The target is an importin subunit alpha-like protein from Oleeae, possibly a single domain of it: MLYLGGRFLVHEGCIKPLCDLLVSPNKVEIIKCCLAGVENILEVGEAEKNQDIAEDVNVFAQMIGDAGGLQKIKNLQTHDDGNILEKAVKMLETYWQEEDDEQQLSTI

The starting binder is a nanobody of 116 residues: QVQLQESGGGLVQPGGSLRLSCAASGDVLSILAIGWYRQSPGKQRELVATITSRGFTNHVYSVKGRFTISRENAKNAWYLQMNSLKPEDTGVYYCHALGRDSSSSWGQGTQVTVSS

Co-folded model of the target and the binder:
């Protein structure tokens, strides 16, 4: 059941390690695996939102953003592997809202 | 089906600016993301920048700080603002649409030439 697997991964502190591996220099297979793990966590957070546990927010999407995962997924929008690019785009569209204009002017 | 038409290419001196436009027609609600690609003579087509339908953007390192992808909220139009142009930016620039069904649509391309 996705609930138990994804929540266990969060409880064991896997968010930051998974997000840290979402970088273009890593092998495609590693990035795909870590994206799948992050997506499993996101799916649990979405299910909990729909069950009145997390009210109106996906708490795990917020935690992934706080761990730097959102920025790394955004960076994958220009990845050479078309499957990684498409997955990154779909995850952004499903789990996050548009950032405001301040992000486009932030320090790199 | 989505149809894309690029415009705004031309000849410009180094250090100059151009703004490319991509107009979409057809099943525009199916567009998940727009990408700008370029193809320099003798090279493969390369991705330059992307923007999702929710507005998330990214740019490749070689154009970061010089190029900005954007969209016009009230229209089915996307832009690539190109500043501080260099001769190596010369090429044909293509607009690409990624559909929610994983479909791929390309425009015809617009020529950008950066020359003294």
């Amino acid at each position: 059941m996705l609930y138990l697997g994804g929540r266990f991964l969060v409880h064991e502190g896997c968010i930051k390690p998974l997000c840290d591996l979402l970088v273009s220099p890593n092998k495609v297979e590693i990035i795909k695996c870590c994206l799948a793990g992050v997506e499993n966590i996101l799916e649990v957070g979405e299910a909990e939102k729909n069950q009145d546990i997390a009210e109106d927010v996906n708490v795990f999407a917020q935690m992934i953003g706080d761990a730097g995962g959102l920025q790394k997924i955004k960076n994958l929008q220009t990845h050479d592997d078309g499957n990684i690019l498409e997955k990154a785009v779909k995850m952004l569209e499903t789990y996050w809202q548009e950032e405001d204009d301040e992000q486009q002017l932030s320090t790199i | 089906q989505v149809q894309l038409q690029e415009s705004g290419g031309g000849l410009v001196q180094p250090g100059g600016s151009l703004r490319l436009s991509c107009a979409a027609s057809g099943d525009v609600l199916s567009i998940l993301a727009i990408g700008w690609y370029r193809q320099s003579p003798g090279k493969q087509r390369e991705l330059v920048a992307t923007i999702t339908s929710r507005g998330f953007t990214n740019h490749v390192y070689s154009v970061k700080g010089r190029f900005t992808i954007s969209r016009e909220n009230a229209k089915n139009a996307w832009y690539l603002q190109m500043n501080s142009l260099k001769p190596e930016d010369t090429g044909v620039y293509y607009c690409h649409a990624l559909g929610r069904d994983s479909s791929s649509s390309w425009g015809q391309g617009t020529q950008v030439t950066v020359s003294s």

The site runs along a helical surface of the target, from K74, N75, Q77 and T78 through L85, E86, V89, K90, L92 and E93, and ends in a loop carrying W96, Q97 and E98. The binder meets it mainly through CDR2, with help from CDR1, CDR3 and the framework. Numbering is sequential along each chain and follows no antibody scheme. All structures, and all verdicts on whether a mutation helps, hurts or leaves binding alone, are computed and not measured.

The starting design serves as the current lead. The first variant changes L to Y at position 98, a CDR3 residue resting against target E86. The predicted effect is strongly negative. No reliable binding pose emerges, perhaps because the long, rigid ring does not fit beside the helix.

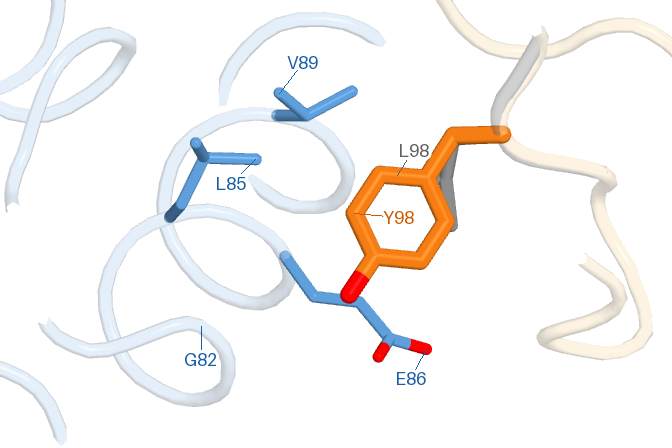
L to Y at position 98, overlaid on the lead's pose near L85, E86 and V89, with the old side chain gray, the new one orange and target residues blue. These views use one predicted model apiece and draw its polar contacts as dashes; a bond that most other predictions lack is treated as absent in the text.

Next is N to T at position 58 in CDR2. The asparagine lies against target K74, N75, Q77 and T78, hydrogen bonding to T78 and the N75 backbone. This is predicted to impair binding severely, and the complex cannot be modelled with confidence. Threonine is polar too, but its short, branched shape probably cannot make the same fit.

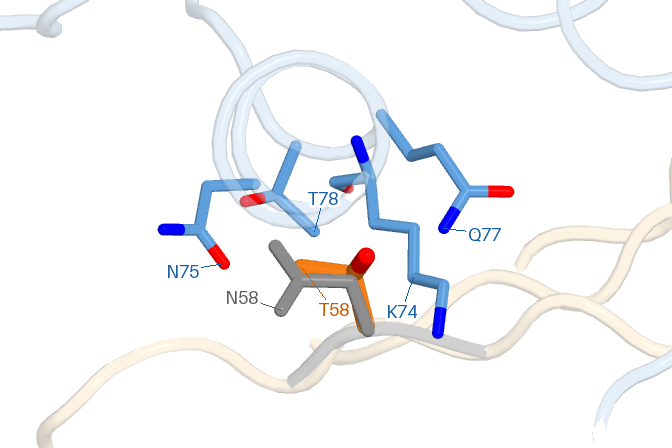
N to T at position 58, overlaid on the lead's pose beside K74, N75, Q77 and T78.

T to Y at position 52 replaces a small CDR2 residue that touches target V89. The predicted effect is large and negative. The variant finds no dependable pose, which suggests little spare room over V89.

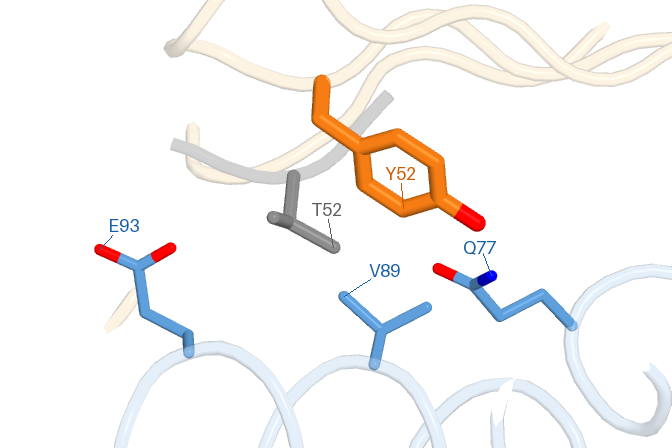
T to Y at position 52, with Q77, V89 and E93.

In CDR2, R to H at position 54 removes an arginine that forms a salt bridge with target E93 and hydrogen bonds to Q97 and the E93 backbone. The mutation is predicted to improve binding, and this variant becomes the current lead. H54 lies against E93 and Q97, hydrogen bonds to the W96 backbone and pairs backbone to backbone with E99. Target Q77 gains bonds from binder T50 and the F56 backbone while losing one from the T57 backbone, and binder N58 leaves K74. A compact ring may seat CDR2 against the target's loop well enough to outweigh the lost salt bridge.

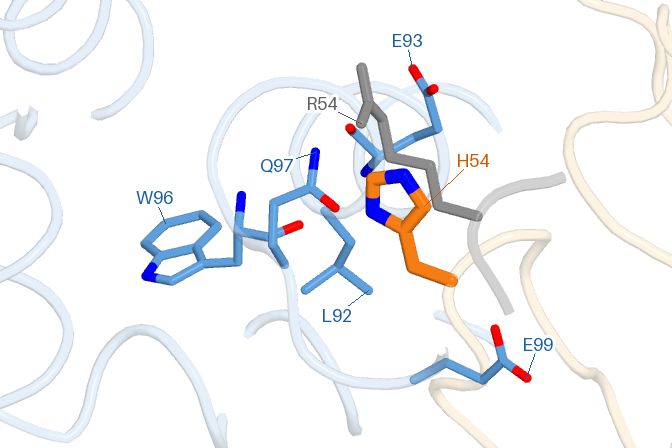
R to H at position 54, with L92, E93, W96, Q97 and E99.

The next variant pairs T to V at position 57, which grazes target Q77, with L to M at position 98, which now contacts E86 and V89. The predicted effect is neutral, so the lead stays. The pose shifts, but each new residue keeps its predecessor's contacts. Flexible methionine seems an adequate substitute for leucine.

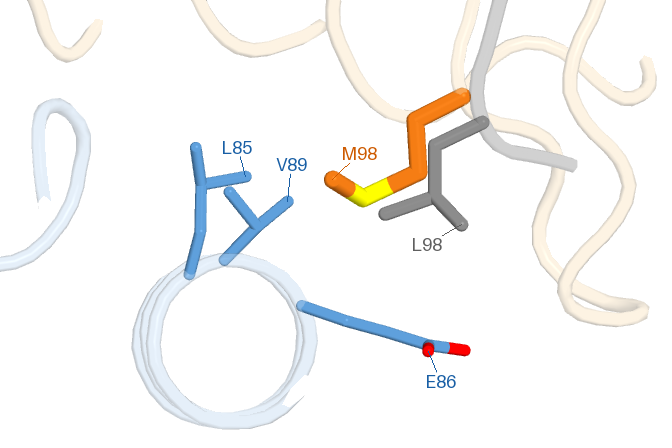
L to M at position 98, with L85, E86 and V89.

L to D at position 32 in CDR1 comes with R to Q at position 100 in CDR3. L32 sits against target K90 and E93, and R100 forms a salt bridge with E93. Together they are predicted to impair binding greatly. D32 gains a salt bridge to K90 but brings its negative charge close to E93. Q100 makes only a backbone hydrogen bond to K90, and binder S102 loses its bond to that lysine. Repulsion and the missing arginine could both contribute.

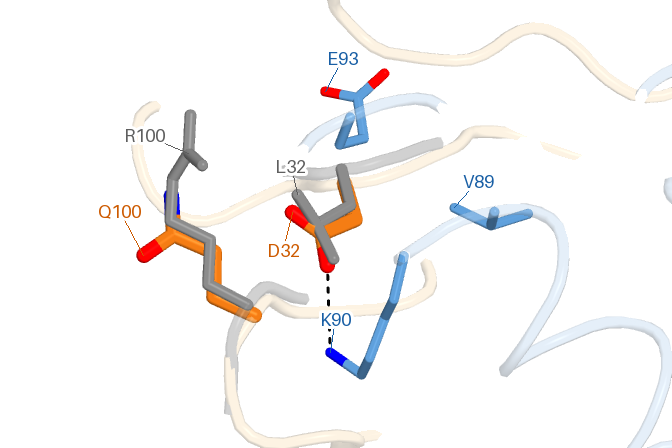
L to D at position 32 and R to Q at position 100, with V89, K90 and E93.

F to M at position 56 alters the CDR2 ring that nestles among target K74, L92, W96 and E98, while its backbone bonds to Q77. The predicted effect is negative. Methionine keeps all those partners, and binder N58 even gains a bond to the K74 backbone, so the contacts alone do not explain the loss. A broad, flat ring may fill this hollow better than a thin chain.

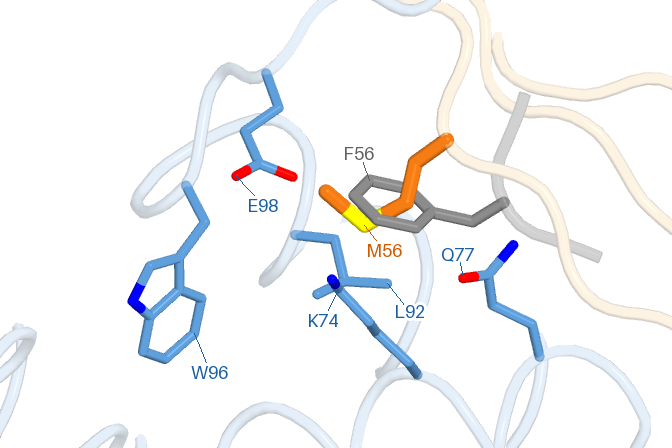
F to M at position 56, with K74, Q77, L92, W96 and E98.

Another variant combines L to F at position 32, beside target K90 and E93, with F to G at position 56, in the hollow by L92 and W96. It is predicted to impair binding sharply and yields no credible pose. Emptying the hollow is a plausible cause, though added bulk at 32 may share the blame.

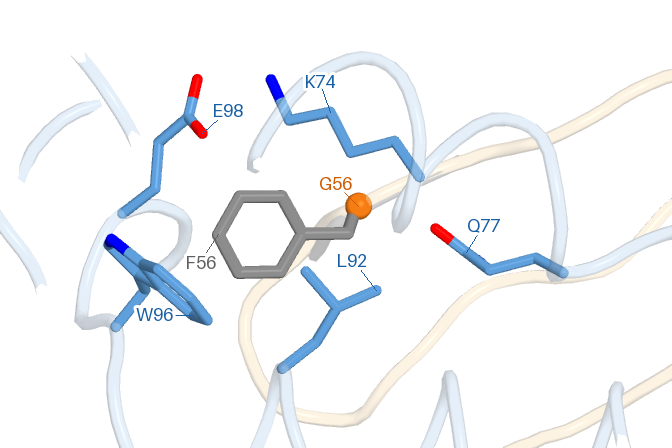
F to G at position 56, overlaid on the lead's pose among K74, Q77, L92, W96 and E98.

L to Y at position 98 returns, now in the H54 lead, where the leucine touches target E86 and V89. Again the predicted effect is strongly negative, with no trustworthy pose. Since methionine was tolerated, tyrosine's bulk or rigidity is the likely problem.

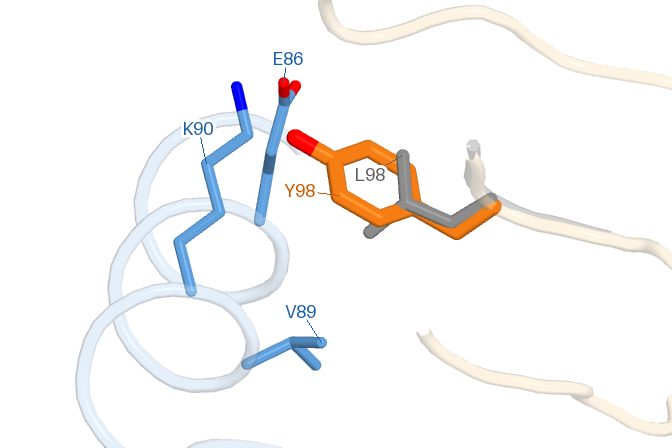
L to Y at position 98, overlaid on the lead's pose near E86, V89 and K90.

N to D at position 58 puts a charge on the residue that contacts target N75, Q77 and T78 and bonds to T78 and the N75 backbone. Predicted binding is essentially unchanged, and the lead is kept. D58 retains the packing and the T78 bond but not the bond to N75. Target Q77 trades bonds from binder T50 and F56 for one from the T57 backbone. Aspartate's close resemblance in shape to asparagine probably preserves the fit.

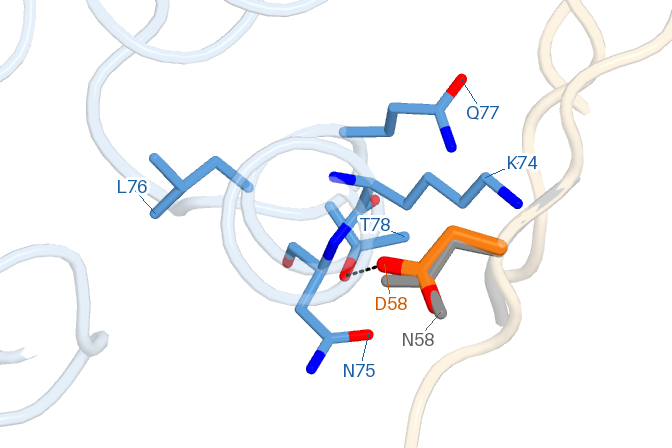
N to D at position 58, with K74, N75, Q77 and T78.

F to I at position 56, in the hollow around target W96, is tried with L to M at position 98, against E86 and V89. The pair has a large negative predicted effect. M98 holds its contacts, but I56 reaches only K74 and L92, losing W96, E98 and the backbone bond to Q77. Binder T50 lets go of Q77 and T52 leaves V89, despite new bonds from T57 and N58. Because M98 appeared in a neutral variant, the missing ring is the likelier cause.

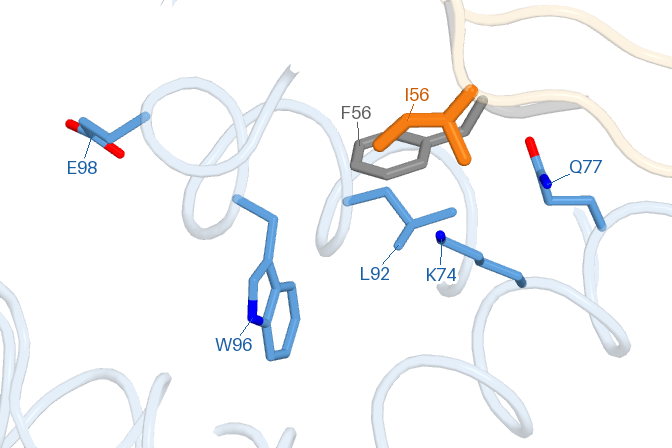
F to I at position 56, with K74, Q77, L92, W96 and E98.

Two CDR2 mutations follow, S to T at position 53 and G to V at position 55. S53 brushes target E93 and E99, and G55 brushes E99. This variant is predicted to impair binding. T53 only skims E93, V55 has no stable partner, and binder H54 loses its bond to the W96 backbone. The loop may be distorted, although this pair alone cannot show which mutation does it.

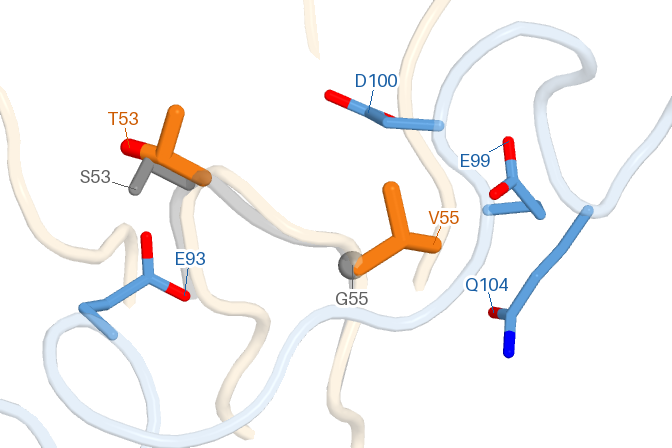
S to T at position 53 and G to V at position 55, with E93 and E99.

N to L at position 58 puts a nonpolar side chain of similar size where asparagine bonds to target N75 and T78. The predicted effect is heavily negative, and no convincing pose is found. Taken with threonine and aspartate, this suggests the position needs both an asparagine-like shape and a polar tip.

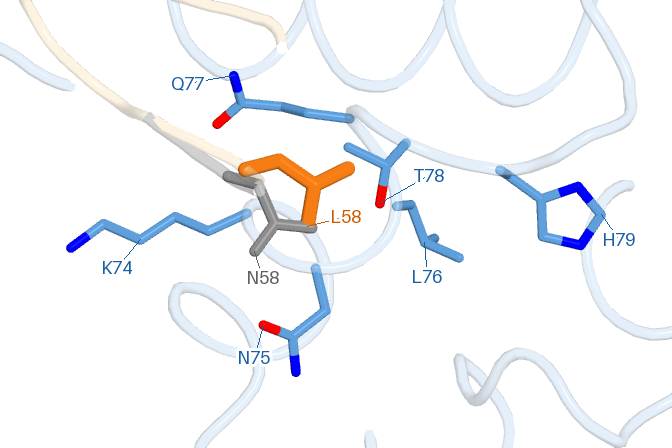
N to L at position 58, overlaid on the lead's pose beside K74, N75, Q77 and T78.

G to P at position 55, at the fringe of target E99, is combined with N to Y at position 58, against N75, Q77 and T78. The combination is predicted to impair binding drastically. It cannot be placed reliably on the target. Proline could strain the turn and tyrosine could crowd the helix, and their effects cannot be separated.

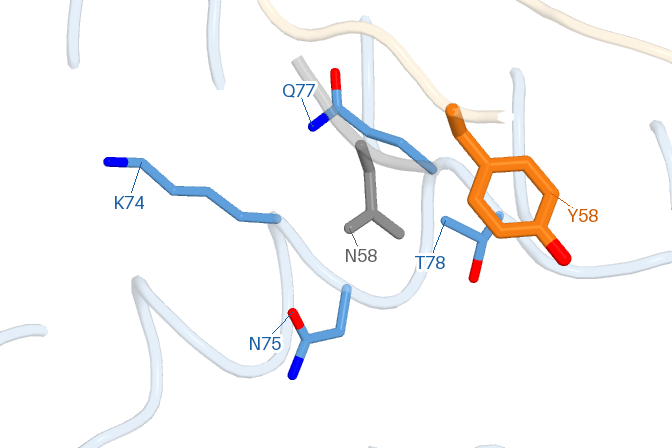
N to Y at position 58, with K74, N75, Q77 and T78.

S to T at position 53 is now made alone, at the serine lightly touching target E93 and E99. The predicted effect is positive, making this the current lead. The T53 backbone hydrogen bonds to E93, while binder N58 loses its packing with Q77. As the new bond comes from the backbone, the gain may reflect how the loop sits. The result also points to V55 as the trouble in the earlier pair.

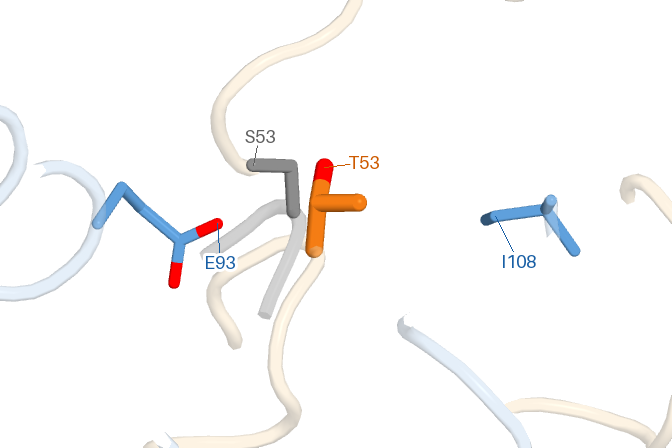
S to T at position 53, with E93 and I108.

I to V at position 51, which grazes target Q77, is paired with G to D at position 55, which now has no lasting contact. These CDR2 mutations are predicted to impair binding. V51 still grazes Q77, D55 comes near E98, and binder T53 gains a hydrogen bond to E93. The turn may need glycine's flexibility, or an acid may be unwelcome by the target's acidic loop, but V51 could also contribute.

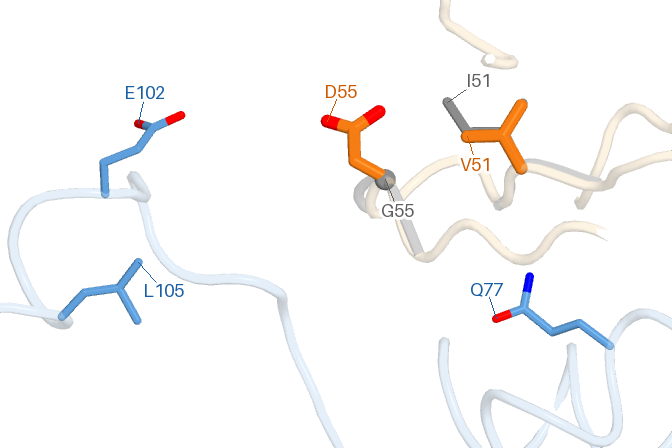
I to V at position 51 and G to D at position 55, with Q77, E102 and L105.

T to A at position 53 comes with T to S at position 57. The T53 backbone bonds to target E93, and T57 only skirts Q77. The predicted effect is positive, and the variant takes over as the current lead. A53 and S57 make only faint contact with E93 and Q77 respectively, so their contacts do not explain the gain. Smaller side chains may let CDR2 settle, but neither mutation can be credited alone.

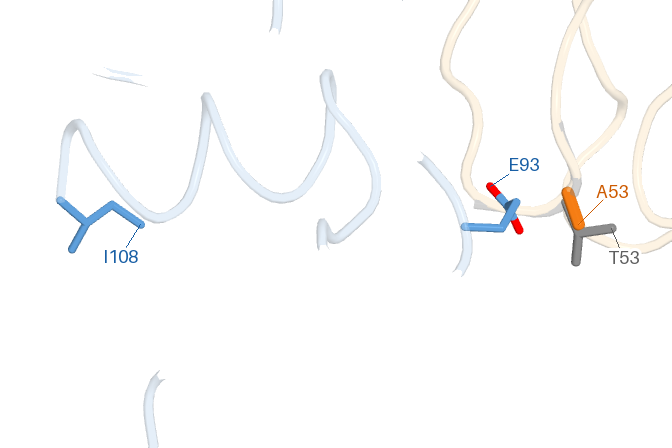
T to A at position 53, with E93 and I108.

That variant is the best overall, carrying S to A at position 53, R to H at position 54 and T to S at position 57 relative to the start. It is predicted to bind far better than the starting design, with moderate confidence in the modelled interface: QVQLQESGGGLVQPGGSLRLSCAASGDVLSILAIGWYRQSPGKQRELVATITAHGFSNHVYSVKGRFTISRENAKNAWYLQMNSLKPEDTGVYYCHALGRDSSSSWGQGTQVTVSS

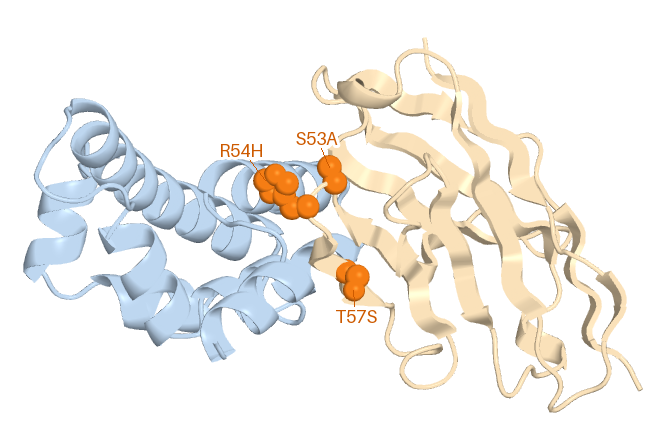
The final complex, with the target pale blue, the binder pale orange and the side chains that differ from the start as orange spheres.

For this target, the predictions favor an interface built around CDR2. Binder position 56 wants an aromatic ring, here phenylalanine, among target K74, L92, W96, Q97 and E98. Position 58 wants asparagine or aspartate bonding to T78, and position 54 does better with histidine than arginine against E93 and the W96 backbone. Binder T50 bonds to Q77, a small T52 fits over V89 and bonds to E93, and A53 with S57 is the favored pairing alongside.

Around this core, binder L32, A33 and leucine or methionine at 98 cover target V89, framework L47 and V60 rest on T78, and S102 bonds to E86 and K90. The predictions argue against tyrosine at 52 or 98, threonine or leucine at 58, and loss of the ring at 56. On the weaker evidence of paired mutations, they also favor keeping G55 and R100 and avoiding a negative charge at 32, next to target E93.